Biochemist: A protein surface mixes greasy side chains with charges and backbone groups already satisfied by water. How does a binder cover the first without stranding the others? Our target is a Post-SET domain-containing protein from Mucoromycota, and our binder is a nanobody, numbered sequentially along its chain.

Target: MPATYTKEDTITDAEAVKKAYKPTHPGLFEVVYAEGSFNSELVASKDYKKDEVIVVVEGTTPGPKKYTSVQVSRDLHIELNSDLVFLNHSCDPSVSLDTDKMQLIANRDIKKGGPLTFFYPSSEWEMDQSFPCWCGAEKCSKSIQGAKYLSAETMDRYYVTSHIRELLNERGPEAAVAPPKKTT

Starting nanobody: QVQLQESGGGLVQAGGSLRLSCTTSGFTDDFDINSWFRQAPGEEREFVGAIRWFLRIIDYADSVKGRFTISRDNAKNTFYLQMNSLKTEDTAVYYCAALKPPRGRNRIGDIYWGQGTQVTVSS

This is the structural model for those sequences.
Amino acid sequence: MPATYTKEDTITDAEAVKKAYKPTHPGLFEVVYAEGSFNSELVASKDYKKDEVIVVVEGTTPGPKKYTSVQVSRDLHIELNSDLVFLNHSCDPSVSLDTDKMQLIANRDIKKGGPLTFFYPSSEWEMDQSFPCWCGAEKCSKSIQGAKYLSAETMDRYYVTSHIRELLNERGPEAAVAPPKKTT
Amino acid sequence: QVQLQESGGGLVQAGGSLRLSCTTSGFTDDFDINSWFRQAPGEEREFVGAIRWFLRIIDYADSVKGRFTISRDNAKNTFYLQMNSLKTEDTAVYYCAALKPPRGRNRIGDIYWGQGTQVTVSS
Repeated sequence: MPATYTKEDTITDAEAVKKAYKPTHPGLFEVVYAEGSFNSELVASKDYKKDEVIVVVEGTTPGPKKYTSVQVSRDLHIELNSDLVFLNHSCDPSVSLDTDKMQLIANRDIKKGGPLTFFYPSSEWEMDQSFPCWCGAEKCSKSIQGAKYLSAETMDRYYVTSHIRELLNERGPEAAVAPPKKTT
Repeated sequence: QVQLQESGGGLVQAGGSLRLSCTTSGFTDDFDINSWFRQAPGEEREFVGAIRWFLRIIDYADSVKGRFTISRDNAKNTFYLQMNSLKTEDTAVYYCAALKPPRGRNRIGDIYWGQGTQVTVSS
């Protein structure tokens, strides 16, 4: 069973212990980052073929909508509790996250070291935190706010989990007007 | 709204120790990264160290390795910088920061900064 994160990791004494990174899914994927940089990404630890199930997602817990959470149904969000939280968004995603079967599936052949990315609106109706997208894809949406704010035509280019398909059908083909960006 | 407040700065002799605190208001357990930076007059802000809680990795700038330690107490919504064996070149304004990692390619995550606390190391 893959290791999962805990939220109670408190270091309060003189024995503060430096911990080496241990991937939660050794041999499948791992997080890469640059020292002194806050950018990170999840990369493949081996080759994957198109349509291969990379992993069955386990160890999740229900929780409130947060930047770390994933929406898995109309009303339910989960914490991934693993390195899967480092799956970045892409408008040309290398993987799909199937929240009905809780599977991560390759959209194409992926070489070892290649980034694992999914299309966040495929599962998120309305993002907790919207962001501009600079992924470089030819048909990049430029602003990622959730499926609610993307046209049916745009969404038809992507894998979409069942609760998002239902919400799109209820909304209709035109994107909703996004609210003004919130500031901290 | 998230606010960060540093405390514990001051004047200390070379070879001495100081412990900086960064208390967060509106704290959430969402922040993956708690970090410290510093800035001397006329210089750019310099990375000191960071804890990546999800990855359980602690990084320090080479200039402070072995002398500085970062820690966190979630019950108090506070993280710390313990500075030992201080040198005059450690003199700077120290800033704490809390960061959410990016959720998109080629994006810098949200960074929340404190207002800074002066540390002066006399010879």

Structural biologist: It needs matching shape and chemistry. Every structure here, and every verdict on binding, is computed rather than measured.

Biochemist: The starting nanobody is our working design. Does binding rise after F31Y/R107G?

Structural biologist: No, it is predicted to fall. In CDR1, F31 has no steady target contact, whereas R107 in CDR3 rests against target F131. Glycine removes that side chain, which may explain the drop, but the candidate cannot be placed reliably and either mutation could contribute.

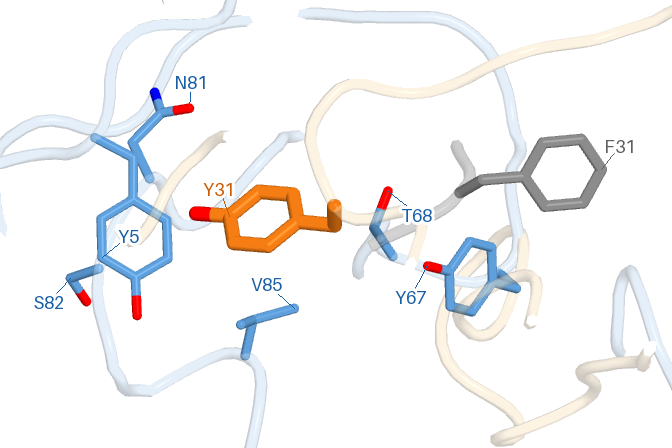
F31Y overlaid on the earlier pose near target Y5, Y67 and V85, with the old side chain gray, the new one orange and target residues blue. Throughout, dashed lines are the polar contacts of just the one model drawn; only those that persist from model to model count as bonds in the text.

Biochemist: What does R103L/R105G, in CDR3, do to affinity?

Structural biologist: It raises predicted affinity greatly. L103 gives up arginine's hydrogen bonds but keeps its packing against target Y67 and Y120 and adds M127. R105 only grazes the target, while G105 hydrogen-bonds through its backbone to target N88. The pose shifts, so shedding two long, charged side chains may let the loop settle. This becomes the working design.

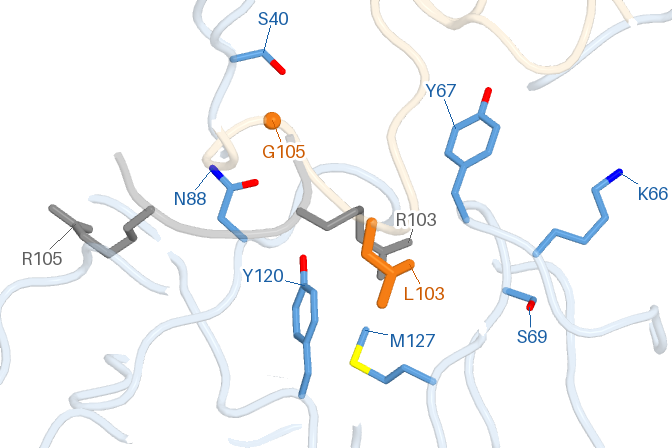
R103L/R105G beside target Y67, N88, Y120 and M127.

Biochemist: Does I57Y/G104Q compromise recognition?

Structural biologist: Yes, predicted recognition suffers badly, and no dependable pose emerges. I57 in CDR2 lies against target Y21 and Y33, and G104 in CDR3 skims target L87, N88 and Y120. Both replacements are larger, so crowding is plausible at either site.

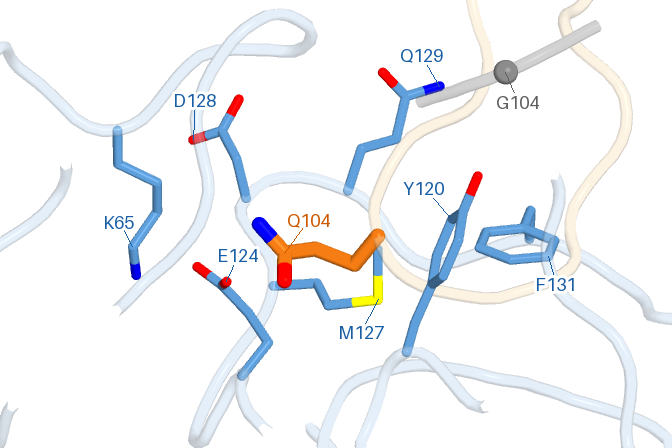
G104Q overlaid on the earlier pose near target Y120, M127 and Q129.

Biochemist: What is the expected outcome of R52T/L55K, in CDR2?

Structural biologist: Probably much diminished binding, with no trustworthy pose. R52 lies on target Y33 and hydrogen-bonds to the backbone of A34 and S37, a reach threonine lacks. L55 nestles among target Y21, V31, Y33 and F86, where burying lysine's charge is likely costly.

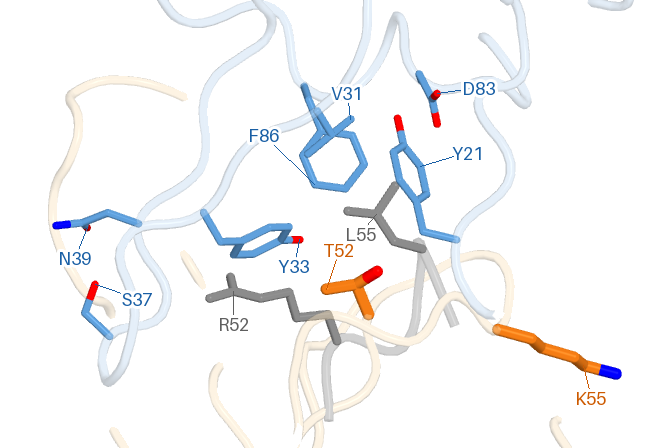
R52T/L55K with target Y21, Y33, S37 and F86.

Biochemist: What does D59N/G105N do to binding?

Structural biologist: It sharply weakens predicted binding. Neutralizing D59 in CDR2 removes a like charge beside target E35, and N105 hydrogen-bonds to the backbone of target H89. But the pose shifts: binder F47 leaves target G36, and binder R52 loses target Y33 and A34. Those losses may outweigh any local benefit.

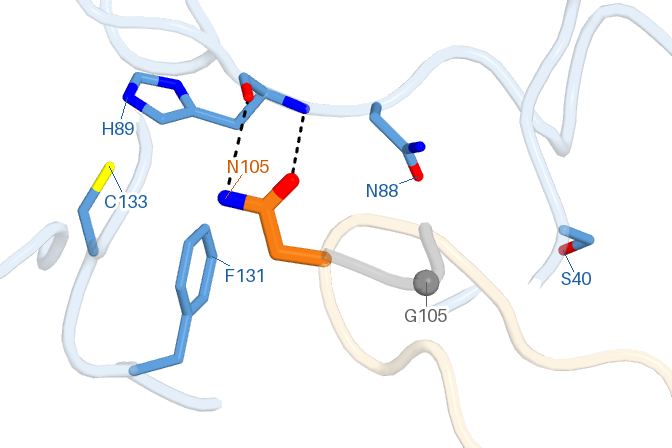
G105N near target S40, N88 and H89.

Biochemist: What happens when the binder carries I33V/G105L?

Structural biologist: Binding probably stays level. V33 in CDR1 still meets target F38. L105 loses the backbone bond to target N88, but contacts appear elsewhere, including binder P102 against target F86, and may compensate. The working design stays as it is.

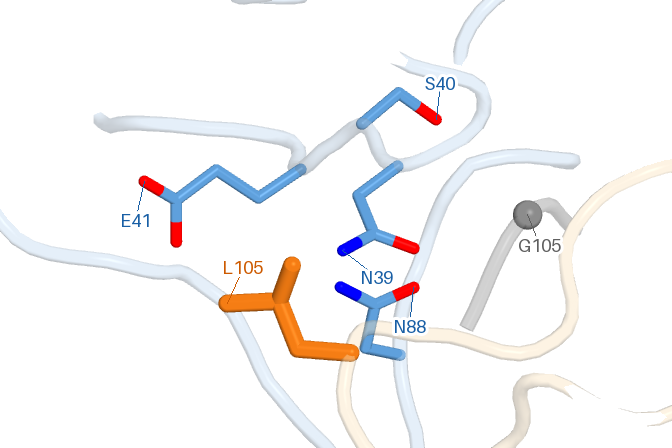
G105L near target N39, S40 and N88, with the old binder overlaid on the new pose.

Biochemist: Does binding rise after F54R/L103R?

Structural biologist: No, it falls in the prediction. In CDR2, R54 keeps target F86 but trades T68 for Y5. R103 gains hydrogen bonds and a salt bridge to target E124 while losing M127. The new polar contacts may not repay the cost of stripping water from two arginines.

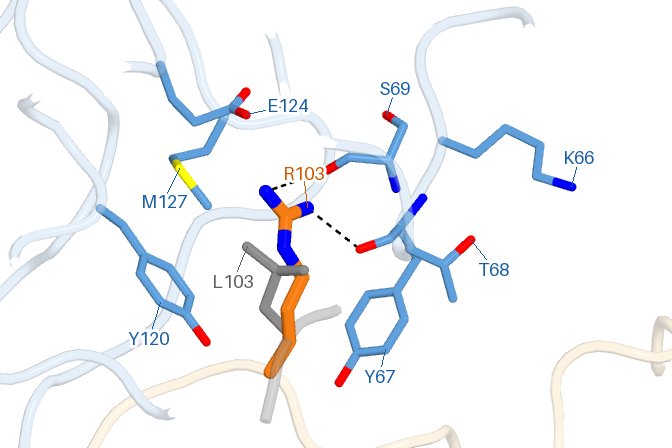
L103R among target Y67, S69, Y120 and E124.

Biochemist: What does I57V/I111F do to affinity?

Structural biologist: It lowers computed affinity. V57 still touches target Y21 and Y33, and F111 in CDR3 keeps isoleucine's partner, target F38. Binder L103 loses target M127 while other contacts form, so the contacts offer no clear explanation.

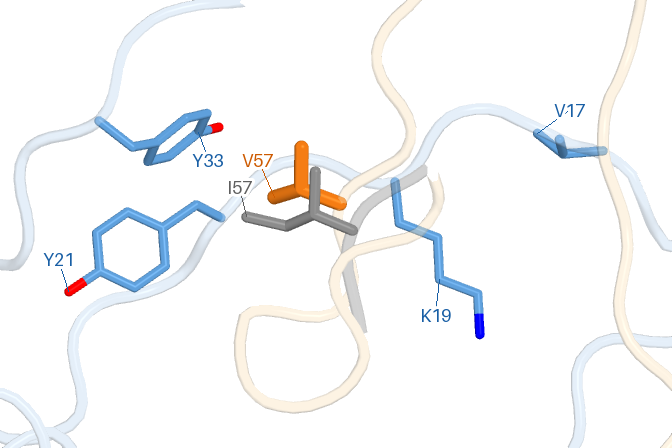
I57V beside target Y21 and Y33.

Biochemist: Does A98Y/P101S, in CDR3, compromise recognition?

Structural biologist: Yes, severely, as modelled. A98 brushes target F38, whereas tyrosine finds no steady partner, and S101 loses most of proline's contact with target Y67. The pose shifts, separating binder L55 from target Y33. Added bulk or lost proline rigidity could be reshaping the loop.

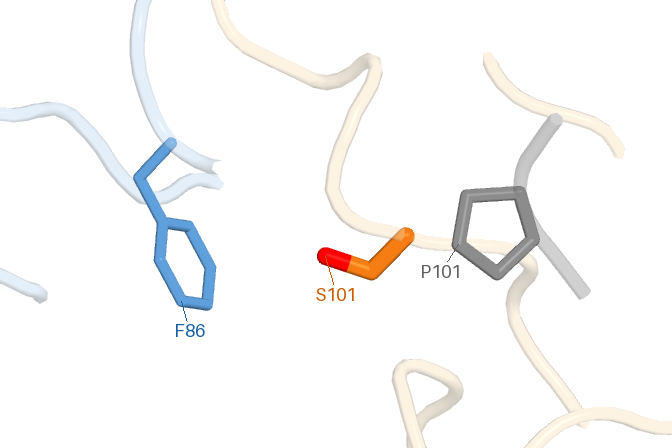
P101S with target F86, the old binder overlaid on the new pose.

Biochemist: What should we expect from R56W/P102V?

Structural biologist: Probably far weaker binding. R56 in CDR2 only grazes target D9 and V17, as P102 in CDR3 does target Y67 and F131. Such light contacts do not explain the loss, and the candidate has no reliable pose to inspect.

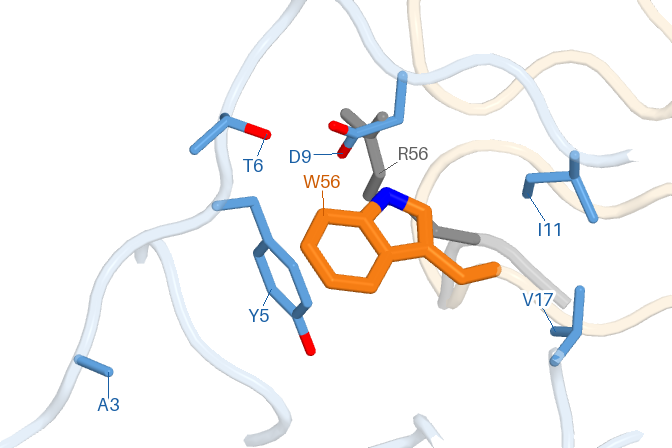
R56W near target D9, I11 and V17.

Biochemist: What does L55N/D110S do to binding?

Structural biologist: It weakens modelled binding greatly and leaves the pose uncertain. D110 in CDR3 has no stable target contact, so suspicion falls on L55. Asparagine is similar in size, but its amide seems ill suited to the hydrophobic patch around target V31 and F86.

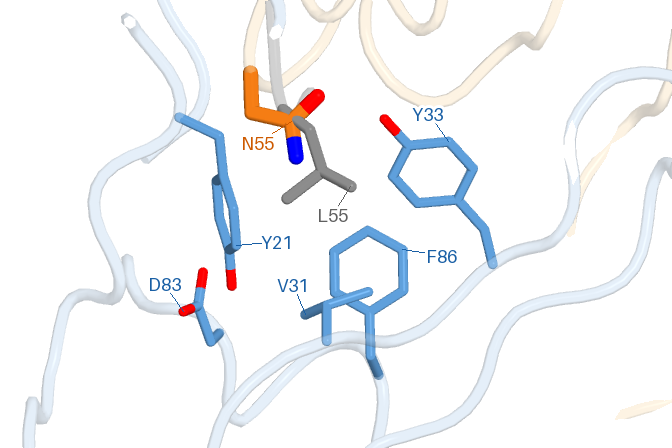
L55N overlaid on the earlier pose among target Y21, V31, Y33 and F86.

Biochemist: What happens with L99G/N106S, in CDR3?

Structural biologist: Binding probably improves, though the contacts do not show why. G99 gives up most of the packing on target F38, and S106 loses the hydrogen bond to the backbone of target H89. Binder P102 gains target N39, but binder L103 loses target Y120 and M127. Both mutations enter the working design.

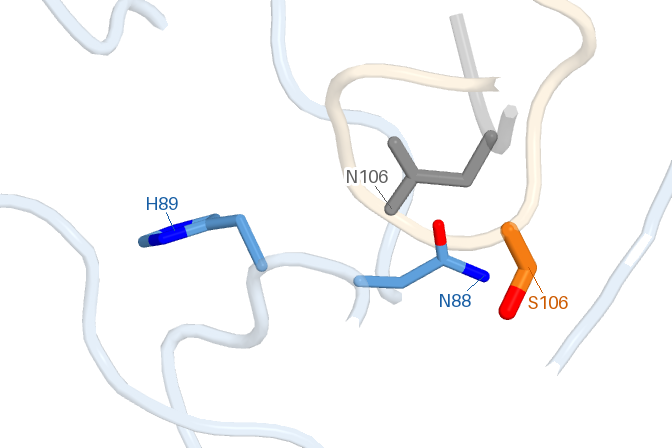
N106S near target N88 and H89.

Biochemist: Does binding rise after D30W/R52F?

Structural biologist: No, it is predicted to fall steeply, without a convincing pose. D30 in CDR1 forms a salt bridge with target K7, and R52 bonds to the backbone of target A34 and S37. The aromatic replacements can reproduce neither interaction, which may account for the fall.

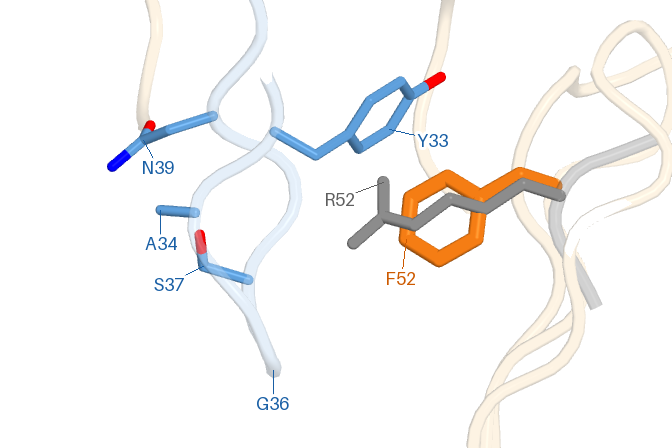
R52F beside target Y33, A34 and S37.

Biochemist: What does G99K/P102Y do to affinity?

Structural biologist: It raises predicted affinity. K99 lies against target F38 and hydrogen-bonds to its backbone, a fitting role for a greasy stem with a polar tip. Y102 exchanges proline's contacts with target N39 and S40 for packing on Y67 and a hydrogen bond to Q129. The pose shifts, and binder L103 reaches target V70 and F118. The pair is carried forward.

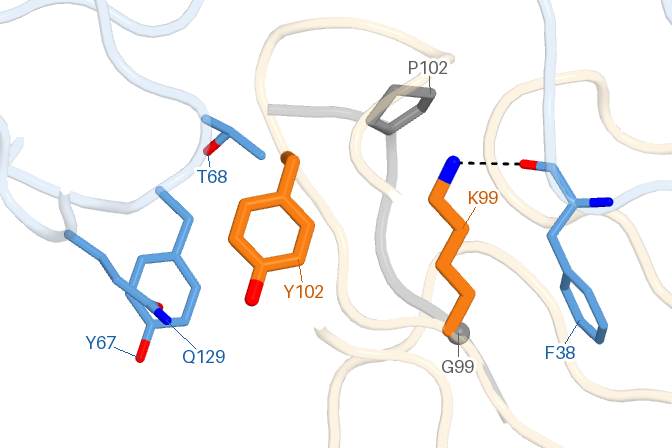
G99K/P102Y with target F38, Y67 and Q129, the old binder overlaid on the new pose.

Biochemist: Does D32G/L103M compromise recognition?

Structural biologist: Yes, predicted recognition is much poorer. M103 occupies nearly the same pocket as leucine, and G32 in CDR1 loses only a glancing contact with target F86. However, binder G105 and S106 lose backbone hydrogen bonds to target N88, suggesting that one or both mutations disturb how CDR3 sits.

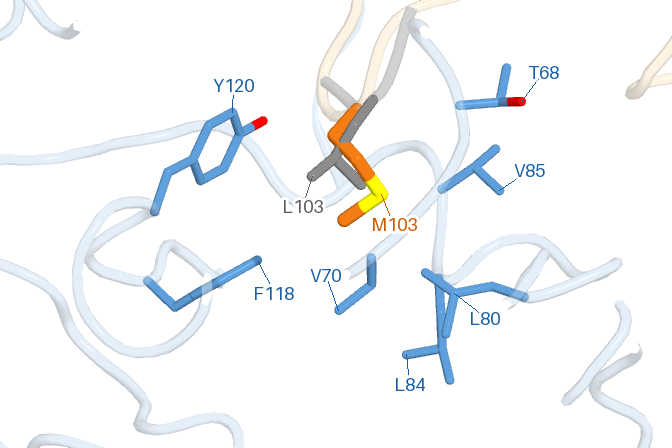
L103M among target V70, L80, V85, F118 and Y120.

Biochemist: What is the expected outcome of L103R/I111L?

Structural biologist: Probably diminished binding. L111 retains target F38. R103 adds hydrogen bonds to the target backbone but loses packing against T68, V70 and F118, while binder K99 and Y102 lose their hydrogen bonds. Arginine seems a poorer match for this hydrophobic pocket.

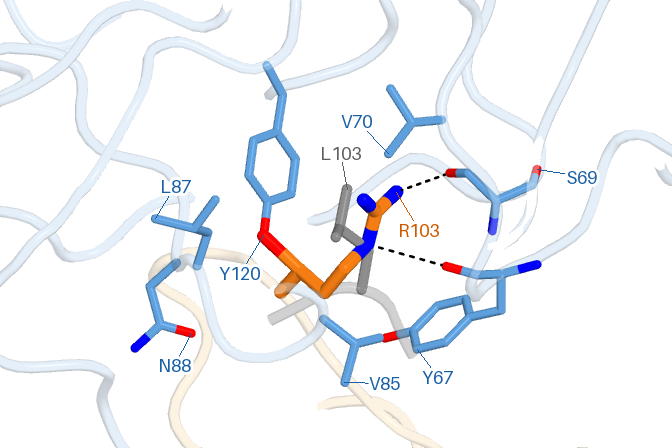
L103R with target Y67, S69, V70 and Y120.

Biochemist: Which design ranks best overall?

Structural biologist: The one carrying L99K/P102Y/R103L/R105G/N106S relative to the start. It is predicted to bind far better, with a confidently modelled interface.

Final nanobody: QVQLQESGGGLVQAGGSLRLSCTTSGFTDDFDINSWFRQAPGEEREFVGAIRWFLRIIDYADSVKGRFTISRDNAKNTFYLQMNSLKTEDTAVYYCAAKKPYLGGSRIGDIYWGQGTQVTVSS

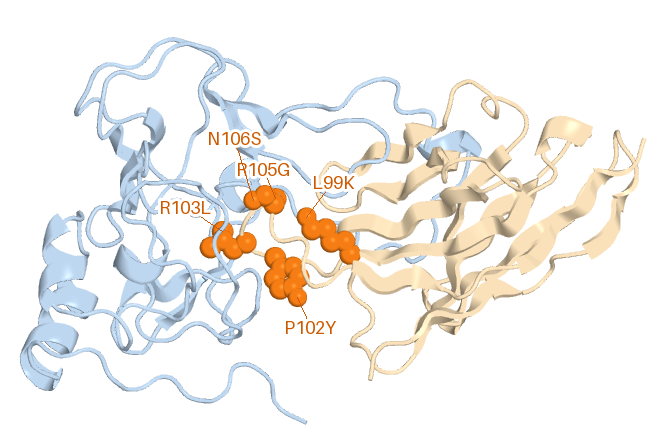
The final complex, with the target pale blue, the binder pale orange and side chains that differ from the start as orange spheres.

Biochemist: So what does this target want from a binder?

Structural biologist: The mutations come in pairs, so individual preferences are inferences. In CDR2, the predictions favor hydrophobic F54, L55 and I57 over the patch formed by target Y21, Y33 and F86, with R52 reaching the nearby target backbone. Target F38 is surrounded by binder I33, F37, I111 and W113, together with K99.

In CDR3, they favor an aromatic ring with a hydroxyl at 102, for target Y67 and Q129, and leucine at 103, among target V70, V85, F118 and Y120. Small residues at 104 to 106 bring the binder backbone close enough to hydrogen-bond with target V85, S40 and N88, although one earlier candidate tolerates leucine at 105. Binder R107 covers target F131.

The predictions argue against polar or charged residues at 55, replacing R52, and arginine at 103. They also suggest caution over gaining a hydrogen bond or salt bridge at the expense of hydrophobic packing.